# Substitutions in a minibinder against endoribonuclease YbeY

The target is YbeY, a bacterial endoribonuclease involved in ribosomal RNA maturation. Its site for the binder spans several β-strands, a neighbouring helix and a long loop, and it mixes hydrophobic patches with polar and charged side chains.

Target sequence: MNLQIKNNQNRIKIDKNKIKNTLKIIMRRLDCADKEISVSFVDNETIRMLNKQYLGKNKPTNVLSFSMREDEYGDINPNVLGDIVVSVETAKKDAQKGGLTLAEEIDYLLIHGLLHLLGYNHEKTTQNKAREMKQKEKELFDIVSVRRIPLT

Starting 91-residue minibinder: KKSIKEIEKEFKKLAEKVVKKLFKKKGLAKKVPFLSFEEIEELEEELYKDFKEKFGDSDINAEVFRINFRLFLYKVIKIKAKTKKKKKAKR

In silico complex, binder last:
Amino acid sequence: MNLQIKNNQNRIKIDKNKIKNTLKIIMRRLDCADKEISVSFVDNETIRMLNKQYLGKNKPTNVLSFSMREDEYGDINPNVLGDIVVSVETAKKDAQKGGLTLAEEIDYLLIHGLLHLLGYNHEKTTQNKAREMKQKEKELFDIVSVRRIPLT
Amino acid sequence: KKSIKEIEKEFKKLAEKVVKKLFKKKGLAKKVPFLSFEEIEELEEELYKDFKEKFGDSDINAEVFRINFRLFLYKVIKIKAKTKKKKKAKR
Repeated sequence: MNLQIKNNQNRIKIDKNKIKNTLKIIMRRLDCADKEISVSFVDNETIRMLNKQYLGKNKPTNVLSFSMREDEYGDINPNVLGDIVVSVETAKKDAQKGGLTLAEEIDYLLIHGLLHLLGYNHEKTTQNKAREMKQKEKELFDIVSVRRIPLT
Repeated sequence: KKSIKEIEKEFKKLAEKVVKKLFKKKGLAKKVPFLSFEEIEELEEELYKDFKEKFGDSDINAEVFRINFRLFLYKVIKIKAKTKKKKKAKR
């Protein structure tokens, strides 16, 4: 497992050790512990440029994933999955809206991005496949969430 | 200050040069190379150094640059894979 984690912004504090642990857990659970990924934390201007350039949307977004493995050519380079880019500013805003901590929102965005790199998101997908991805997201989020276990 | 179009054009030129060197080094003839994360980063660093020499004081967003190169590399790999499939099918 080779995890590149880069913090390319200084506006909002993030916990790189927690992020590294989240990625280890979800990659083992998804049976991709032998793969390589890059995760980069950026500001809104950086992700806006990427979103505009690659998706034609001139606005920030919370996460973008860039696969080195396309579904059509998924066996061409099996060791590197690709890149996940997270805007910490948009993640913080979305966390506040959704009643999550920033750490929890980042966990969710990393799960989402990793599932995309693994091909769970087909651009023309059925409702059943979209539901499978959401169910997998929930499952993994429950695993990595900080959970209170009641003392009995 | 360079225009966005000028920057994109020069990026393509330098990226093609770096990728061509890679394919020559790995022995072009038979298959699309498997690239480790370390090999991709080495190419990124070489390209970034060359690019900064040409654009010196330009404020180039390093993460945008990195992603642009990786997606360019992915595209070149796909094109080479398609070309070999077509050549095989024409028999």

All structures and binding effects come from computer modelling, not from measurement. Each mutant is made from, and compared with, the best design so far, called the incumbent. Residues belong to the binder unless marked as the target's.

At the start, binder helix 3 lies across the site, near target Leu50, Tyr54, Phe66 and Asp83. Helix 2 meets the strands around target Gln4 and Glu36.

## Glutamate 63 to glutamine and isoleucine 67 to tryptophan

This mutant ranks far worse than the starting design. In helix 3, Glu63 originally hydrogen-bonds to target Asn8 and Ser40, while Ile67 sits among target Leu50, Phe66, Asp83 and Val85. The mutant cannot be placed reliably on YbeY. Tryptophan may overfill this largely hydrophobic patch, and neutral glutamine may weaken the hydrogen bonds, but the effects are not separable.

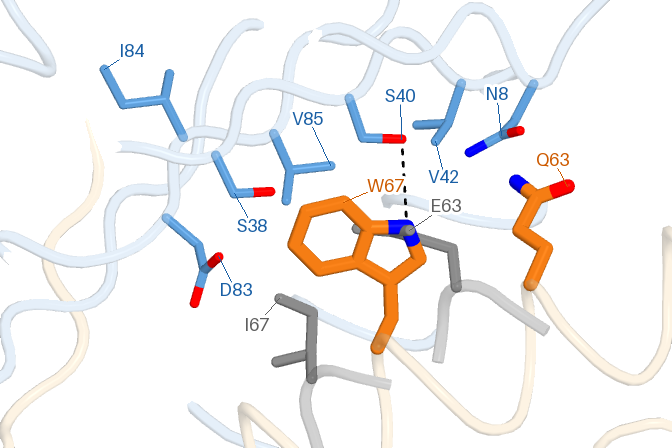
Isoleucine 67 to tryptophan and glutamate 63 to glutamine near target Asn8, Ser40, Asp83 and Val85, with old side chains gray, new ones orange and target residues blue. In every panel, a dashed line is a polar contact in that particular model; the text counts only contacts that most of the models share.

## Lysine 54 to alanine and leucine 71 to methionine

The pair gives a predicted gain and becomes the incumbent. Position 54, in helix 2, has no stable contact with YbeY in either form. In helix 3, Met71 rests against target Tyr54 and Phe66, as leucine does. Its flexible, sulfur-containing chain may fit those aromatic rings more closely, although Ala54 could also contribute by favoring the helix.

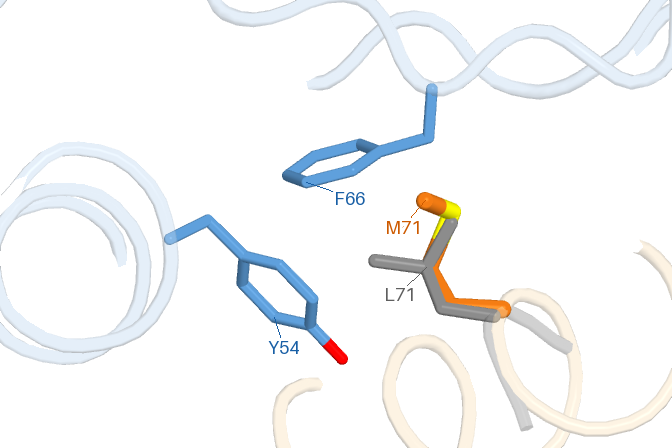
Leucine 71 to methionine beside target Tyr54 and Phe66.

## Proline 33 to alanine and asparagine 61 to glycine

By the score, this mutant is inferior. Both positions lie in loops. Residue 33 only grazes the target's long loop before and after. Asn61 hydrogen-bonds to target Thr46 and lies against target Met49, and glycine gives up those contacts. That loss, or greater flexibility in both loops, may account for the result.

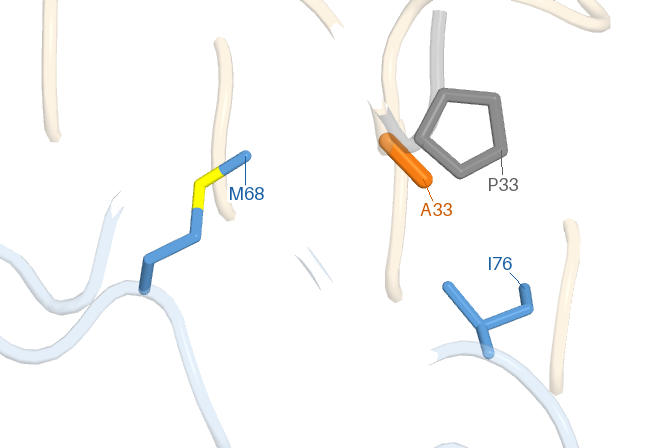
Proline 33 to alanine near target Met68 and Ile76.

## Valine 64 to alanine, isoleucine 67 to asparagine and arginine 70 to lysine

A large predicted loss follows, and the modelled placement becomes unreliable. In the incumbent's helix 3, Val64 covers target Met49 and Leu50, Ile67 fills the adjacent hydrophobic patch, and Arg70 forms a salt bridge with target Asp83. Smaller alanine and polar asparagine probably cover that surface poorly, while lysine keeps the charge but alters its geometry. Any of these could be responsible.

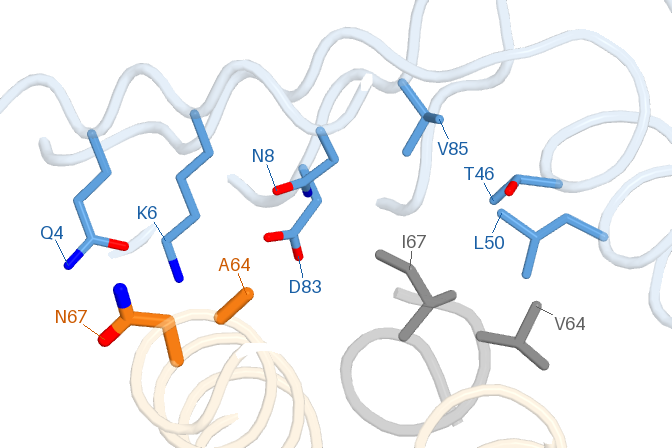
Isoleucine 67 to asparagine and valine 64 to alanine, overlaid on the incumbent's pose near target Thr46, Leu50 and Val85.

## Asparagine 61 to tyrosine and isoleucine 67 to serine

Together these are predicted to be very harmful, and they leave no trustworthy binding pose. Tyrosine adds bulk where Asn61 bonds to target Thr46, and small, polar serine is unlikely to replace isoleucine against target Leu50, Tyr54 and Phe66. Position 67 appears sensitive, though each of its substitutions comes with other changes.

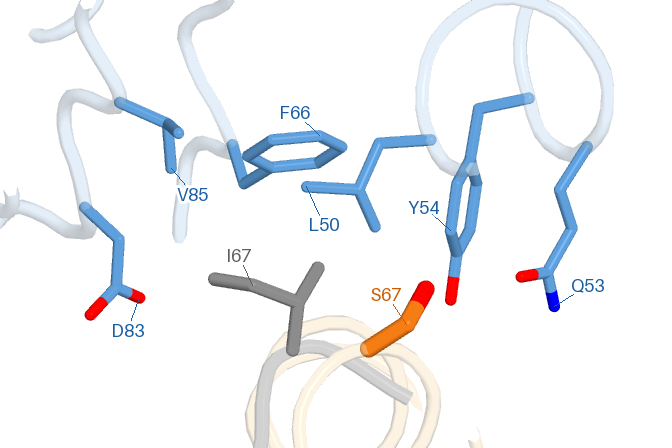
Isoleucine 67 to serine, overlaid on the incumbent's pose among target Leu50, Tyr54, Phe66 and Val85.

## Phenylalanine 37 to leucine

This single substitution ranks better and is carried forward. In helix 2, Phe37 lies across target Gln4, Glu36, Ile37, Ser38 and Val80. Leucine keeps the backbone hydrogen bond to target Glu36 and much of the packing, but no longer reaches target Gln4 or Ser38. Added contact therefore does not explain the gain. A medium-sized, branched side chain may simply sit more comfortably on these strands than a rigid ring.

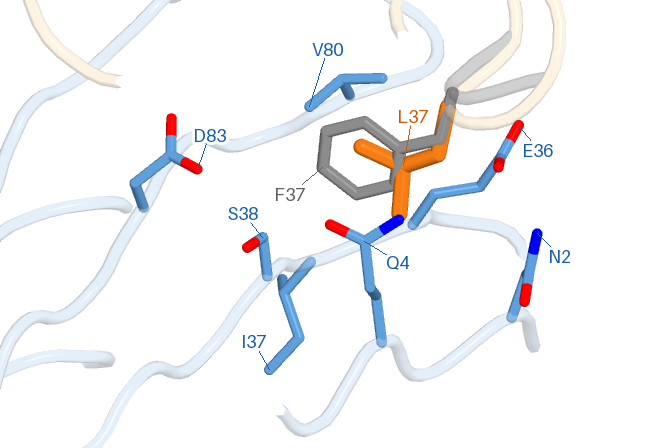
Phenylalanine 37 to leucine against target Gln4, Glu36, Ile37, Ser38 and Val80.

## Lysine 21 to arginine, isoleucine 77 to leucine and alanine 81 to arginine

The triple mutant is superior by the score and takes over as incumbent. Position 21, in helix 1, stays off the interface. In helix 3, residue 77 moves from target Met68 to target Asn77. Arg81 lies against target Ile76 and hydrogen-bonds to its backbone, whereas alanine makes no lasting contact in the preceding incumbent.

The pose also shifts. Leu35 gains a backbone hydrogen bond to target Asn77, Arg70 meets target Met68, and Leu37 trades target Ile37 for target Gln4. A better hold on the target's long loop plausibly explains the gain, but no single substitution can be credited.

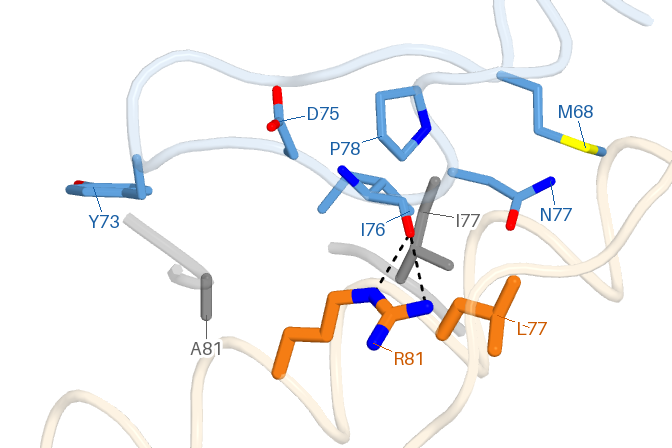
Isoleucine 77 to leucine and alanine 81 to arginine near target Met68, Ile76 and Asn77.

## Leucine 14 to arginine and alanine 29 to serine

These are predicted to be harmless but bring no benefit, so the incumbent stays. Neither position 14 in helix 1 nor position 29 in a loop engages YbeY, before or after. Contacts change elsewhere, including loss of the salt bridge from Glu41 to target Lys6, with little net effect.

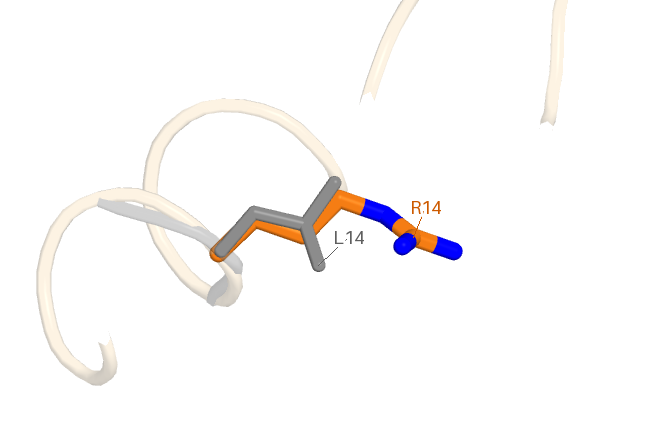
Leucine 14 to arginine, with no target residue close enough to draw.

## Leucine 37 to phenylalanine and asparagine 68 to glutamate

The mutant ranks worse. Phe37 regains target Ile37 and Ser38 but leaves target Val80. In helix 3, Asn68 hydrogen-bonds to target Gln53 and Tyr54, whereas the longer glutamate keeps only the former. The salt bridge from Lys78 to target Asp71 also disappears. Restoring phenylalanine probably costs something, given the earlier single substitution, so the share of Glu68 is uncertain.

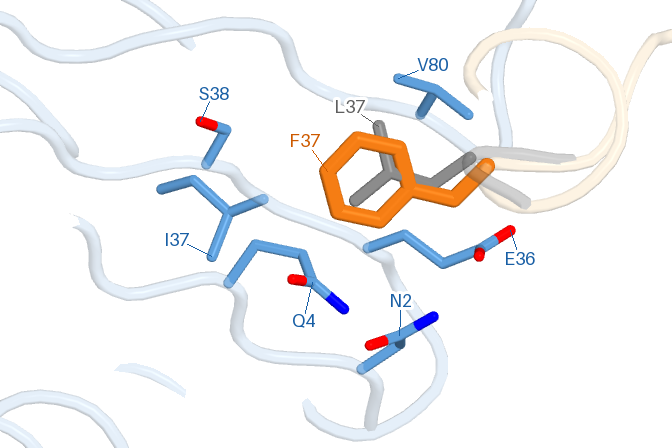
Leucine 37 to phenylalanine among target Gln4, Glu36, Ser38 and Val80.

## Leucine 14 to arginine and tyrosine 48 to leucine

The ranking is essentially unchanged, and neither substitution is kept. These positions, in helices 1 and 2, make no persistent contact with YbeY in either form, which probably explains their tolerance. Asn61 loses its packing against target Thr46 at no evident cost.

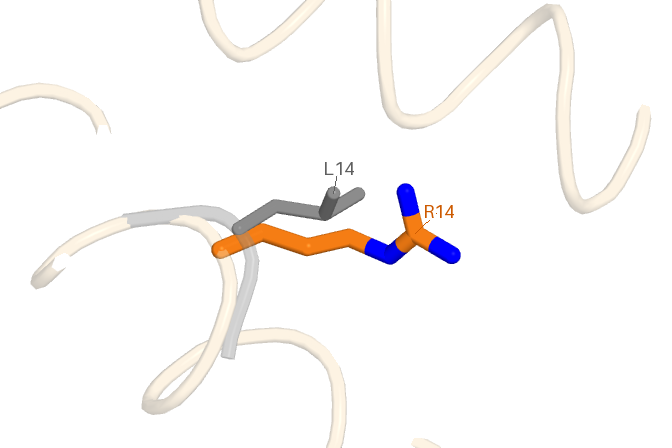
Leucine 14 to arginine, with no target residue within drawing range.

## Asparagine 68 to aspartate and tyrosine 74 to phenylalanine

This helix 3 pair is about level with the incumbent, which is retained. Aspartate, similar to asparagine in size, preserves the hydrogen bonds to target Gln53 and Tyr54. Phe74 still lies against target Met68 and Ile76 but lacks the hydroxyl that bonds to the backbone of target Glu70. Unless the substitutions offset each other, the ring seems to matter more than its hydroxyl.

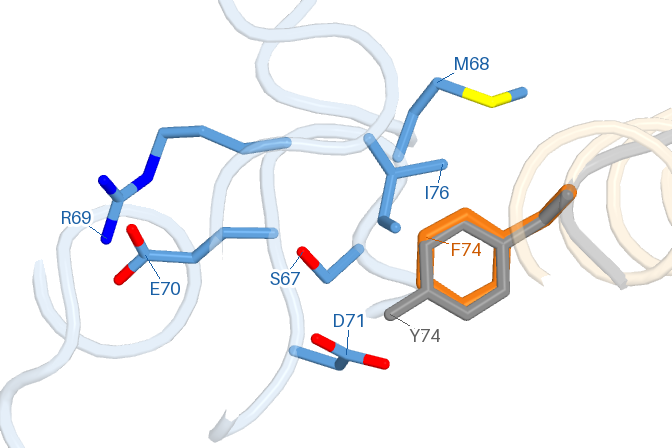
Tyrosine 74 to phenylalanine near target Met68, Glu70 and Ile76.

## Glutamate 42 to lysine, glutamate 63 to valine and arginine 70 to lysine

The combination is far inferior by the score and adopts a different pose. Position 42, in helix 2, remains out of contact. Valine cannot make the side-chain hydrogen bonds of Glu63 to target Asn8 and Ser40, and it touches target Leu50 instead. Residue 70 switches its salt bridge from target Asp83 to target Glu36. These polar residues of helix 3 may therefore help set the binder's alignment.

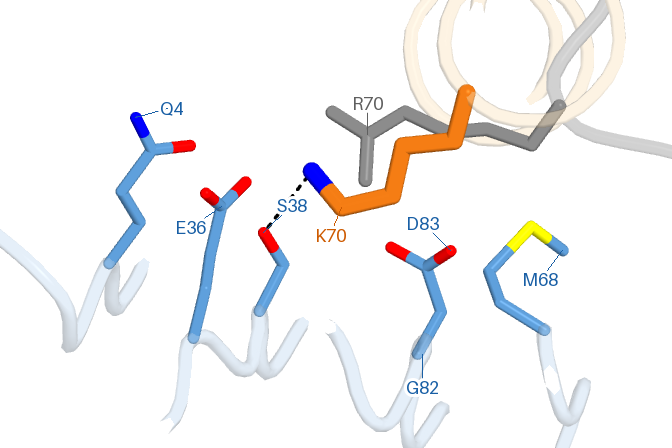
Arginine 70 to lysine near target Glu36, Ser38, Met68 and Asp83.

## Leucine 37 to methionine, isoleucine 40 to leucine and asparagine 68 to arginine

The predicted loss is large. Met37 spreads onto target Ile37 and Ser38, much as phenylalanine does, and residue 40, also in helix 2, moves from target Met68 to target Val80. Arg68 bonds to target Gln53 but not to target Tyr54. As with glutamate, the side chain at 68 may be too long, although the helix 2 changes could matter as much.

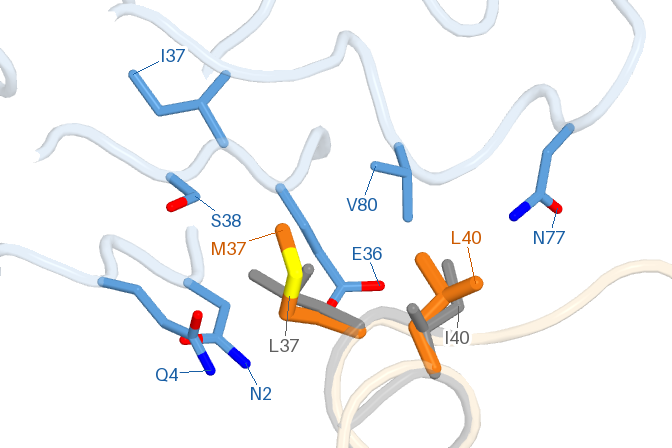
Leucine 37 to methionine and isoleucine 40 to leucine near target Glu36, Ser38 and Val80.

## Leucine 37 to alanine and methionine 71 to leucine

This mutant ranks far worse. Ala37 merely brushes target Asn2 and Gln4, losing leucine's packing and its backbone bond to target Glu36. Leu71 keeps target Tyr54 and Phe66 and adds target Met68. The binder shifts, breaking the hydrogen bonds from Leu35 to target Asn77 and from Glu41 to target Gln4. The losses cluster near position 37, suggesting that alanine is too small, though the reversal at 71 may contribute.

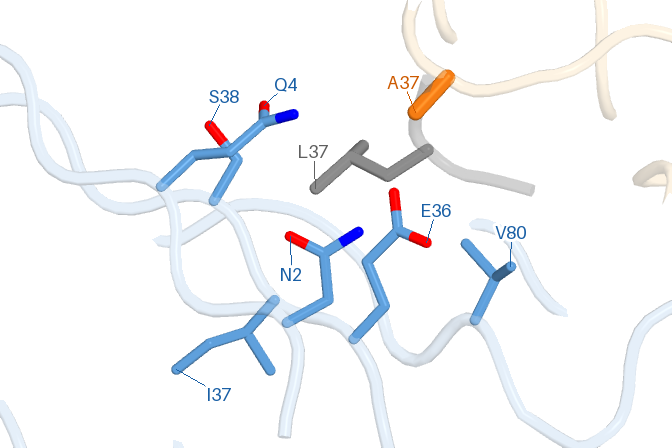
Leucine 37 to alanine near target Asn2, Gln4, Glu36 and Val80.

## Phenylalanine 34 to leucine

The substitution is predicted to be harmful. Either side chain at this loop position touches target Pro78, but aromatic rings stack particularly well on proline, which may favor phenylalanine. Contacts also lapse elsewhere, including the bond from Tyr74 to the backbone of target Glu70 and the packing of Leu77 against target Asn77.

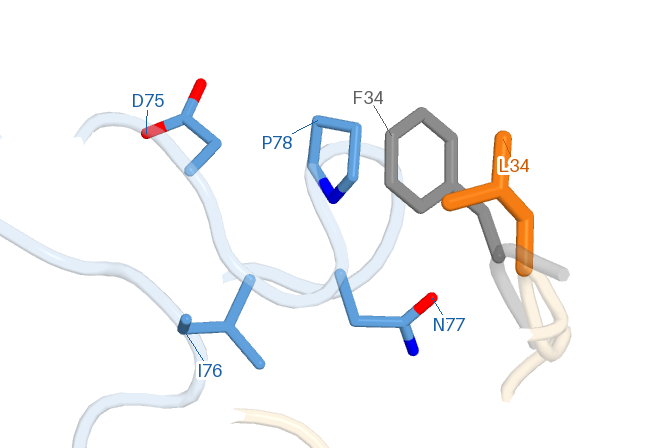
Phenylalanine 34 to leucine beside target Ile76, Asn77 and Pro78.

## Arginine 70 to lysine

On its own, this substitution produces a large predicted loss. Lysine retains the salt bridge with target Asp83 but not arginine's contact with target Met68. The pose shifts, and a new salt bridge from Lys78 to target Glu70 does not compensate. Positive charge alone is evidently insufficient, and arginine's longer reach and flat guanidinium group probably help seat helix 3.

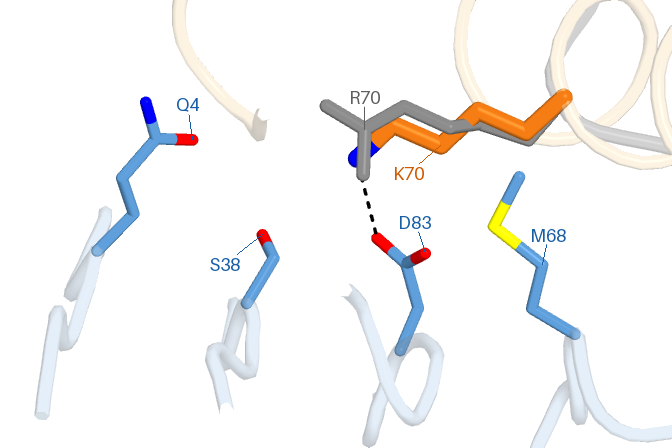
Arginine 70 to lysine with target Gln4, Ser38, Met68 and Asp83.

## Isoleucine 40 to valine, asparagine 61 to tyrosine and glutamate 63 to aspartate

By the score the mutant is far inferior, and its position on YbeY is uncertain. Valine shortens the side chain that meets target Met68, and tyrosine may crowd target Thr46 and Met49. Aspartate keeps the charge of Glu63 but may fall short of target Asn8 and Ser40. Without a dependable structure, these explanations remain tentative.

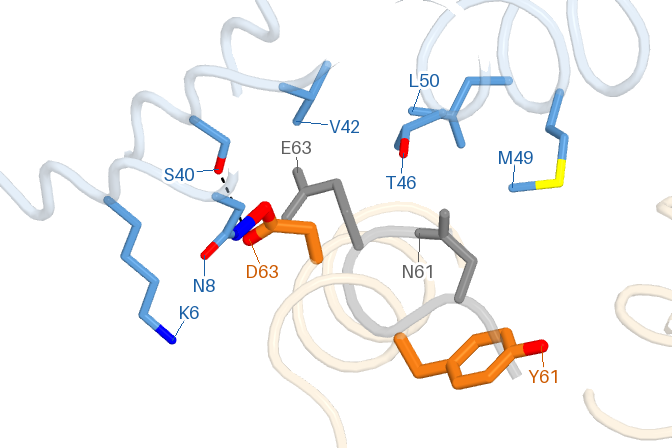
Glutamate 63 to aspartate and asparagine 61 to tyrosine near target Asn8, Ser40, Thr46 and Met49.

## Serine 36 to isoleucine and leucine 37 to phenylalanine

The pair is predicted to be strongly harmful. Loop residue 36 only skims YbeY in either form. Phe37 again extends onto target Ile37 and Ser38, but here its backbone hydrogen bond to target Glu36 is lost. Serine often caps the start of a helix, so isoleucine may disturb helix 2 and compound the cost of phenylalanine.

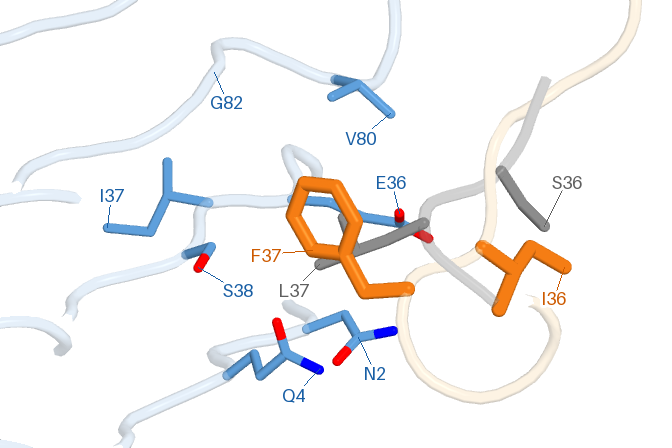
Leucine 37 to phenylalanine and serine 36 to isoleucine near target Glu36, Ile37, Ser38 and Val80.

## The final design and what YbeY favors

The best design is the mutant that introduces Arg21, Leu77 and Arg81, and it inherits Leu37, Ala54 and Met71. It ranks far better than the start, and its interface is predicted with confidence.

Final sequence: KKSIKEIEKEFKKLAEKVVKRLFKKKGLAKKVPFLSLEEIEELEEELYKDFKEAFGDSDINAEVFRINFRMFLYKVLKIKRKTKKKKKAKR

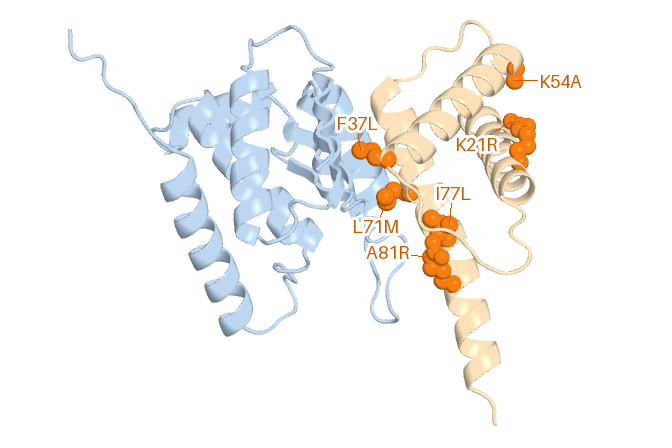
The final complex, with the target pale blue, the binder pale orange and side chains that differ from the start shown as orange spheres.

The clearest predicted preferences come from single substitutions. They favor arginine over lysine at 70, against target Asp83 and Met68; leucine over phenylalanine at 37, on the strands near target Glu36; and phenylalanine over leucine at 34, against target Pro78.

Combined substitutions support the rest less directly. The predictions favor aliphatic Val64 and Ile67 around target Leu50, with Met71 against target Tyr54 and Phe66. Around this core they favor polar side chains of suitable length: Asn61 for target Thr46, Glu63 for target Asn8 and Ser40, and asparagine or aspartate at 68 for target Gln53 and Tyr54. An aromatic ring at 74, with Leu77 and Arg81, appears to suit the target's long loop.

The predictions argue against very bulky or polar residues at 67, long side chains at 68, replacing Asn61 or Glu63, and changes that break the backbone bond from residue 37 to target Glu36. Several positions away from the interface appear tolerant, but within it even a substitution that preserves charge or hydrophobicity can weaken predicted binding.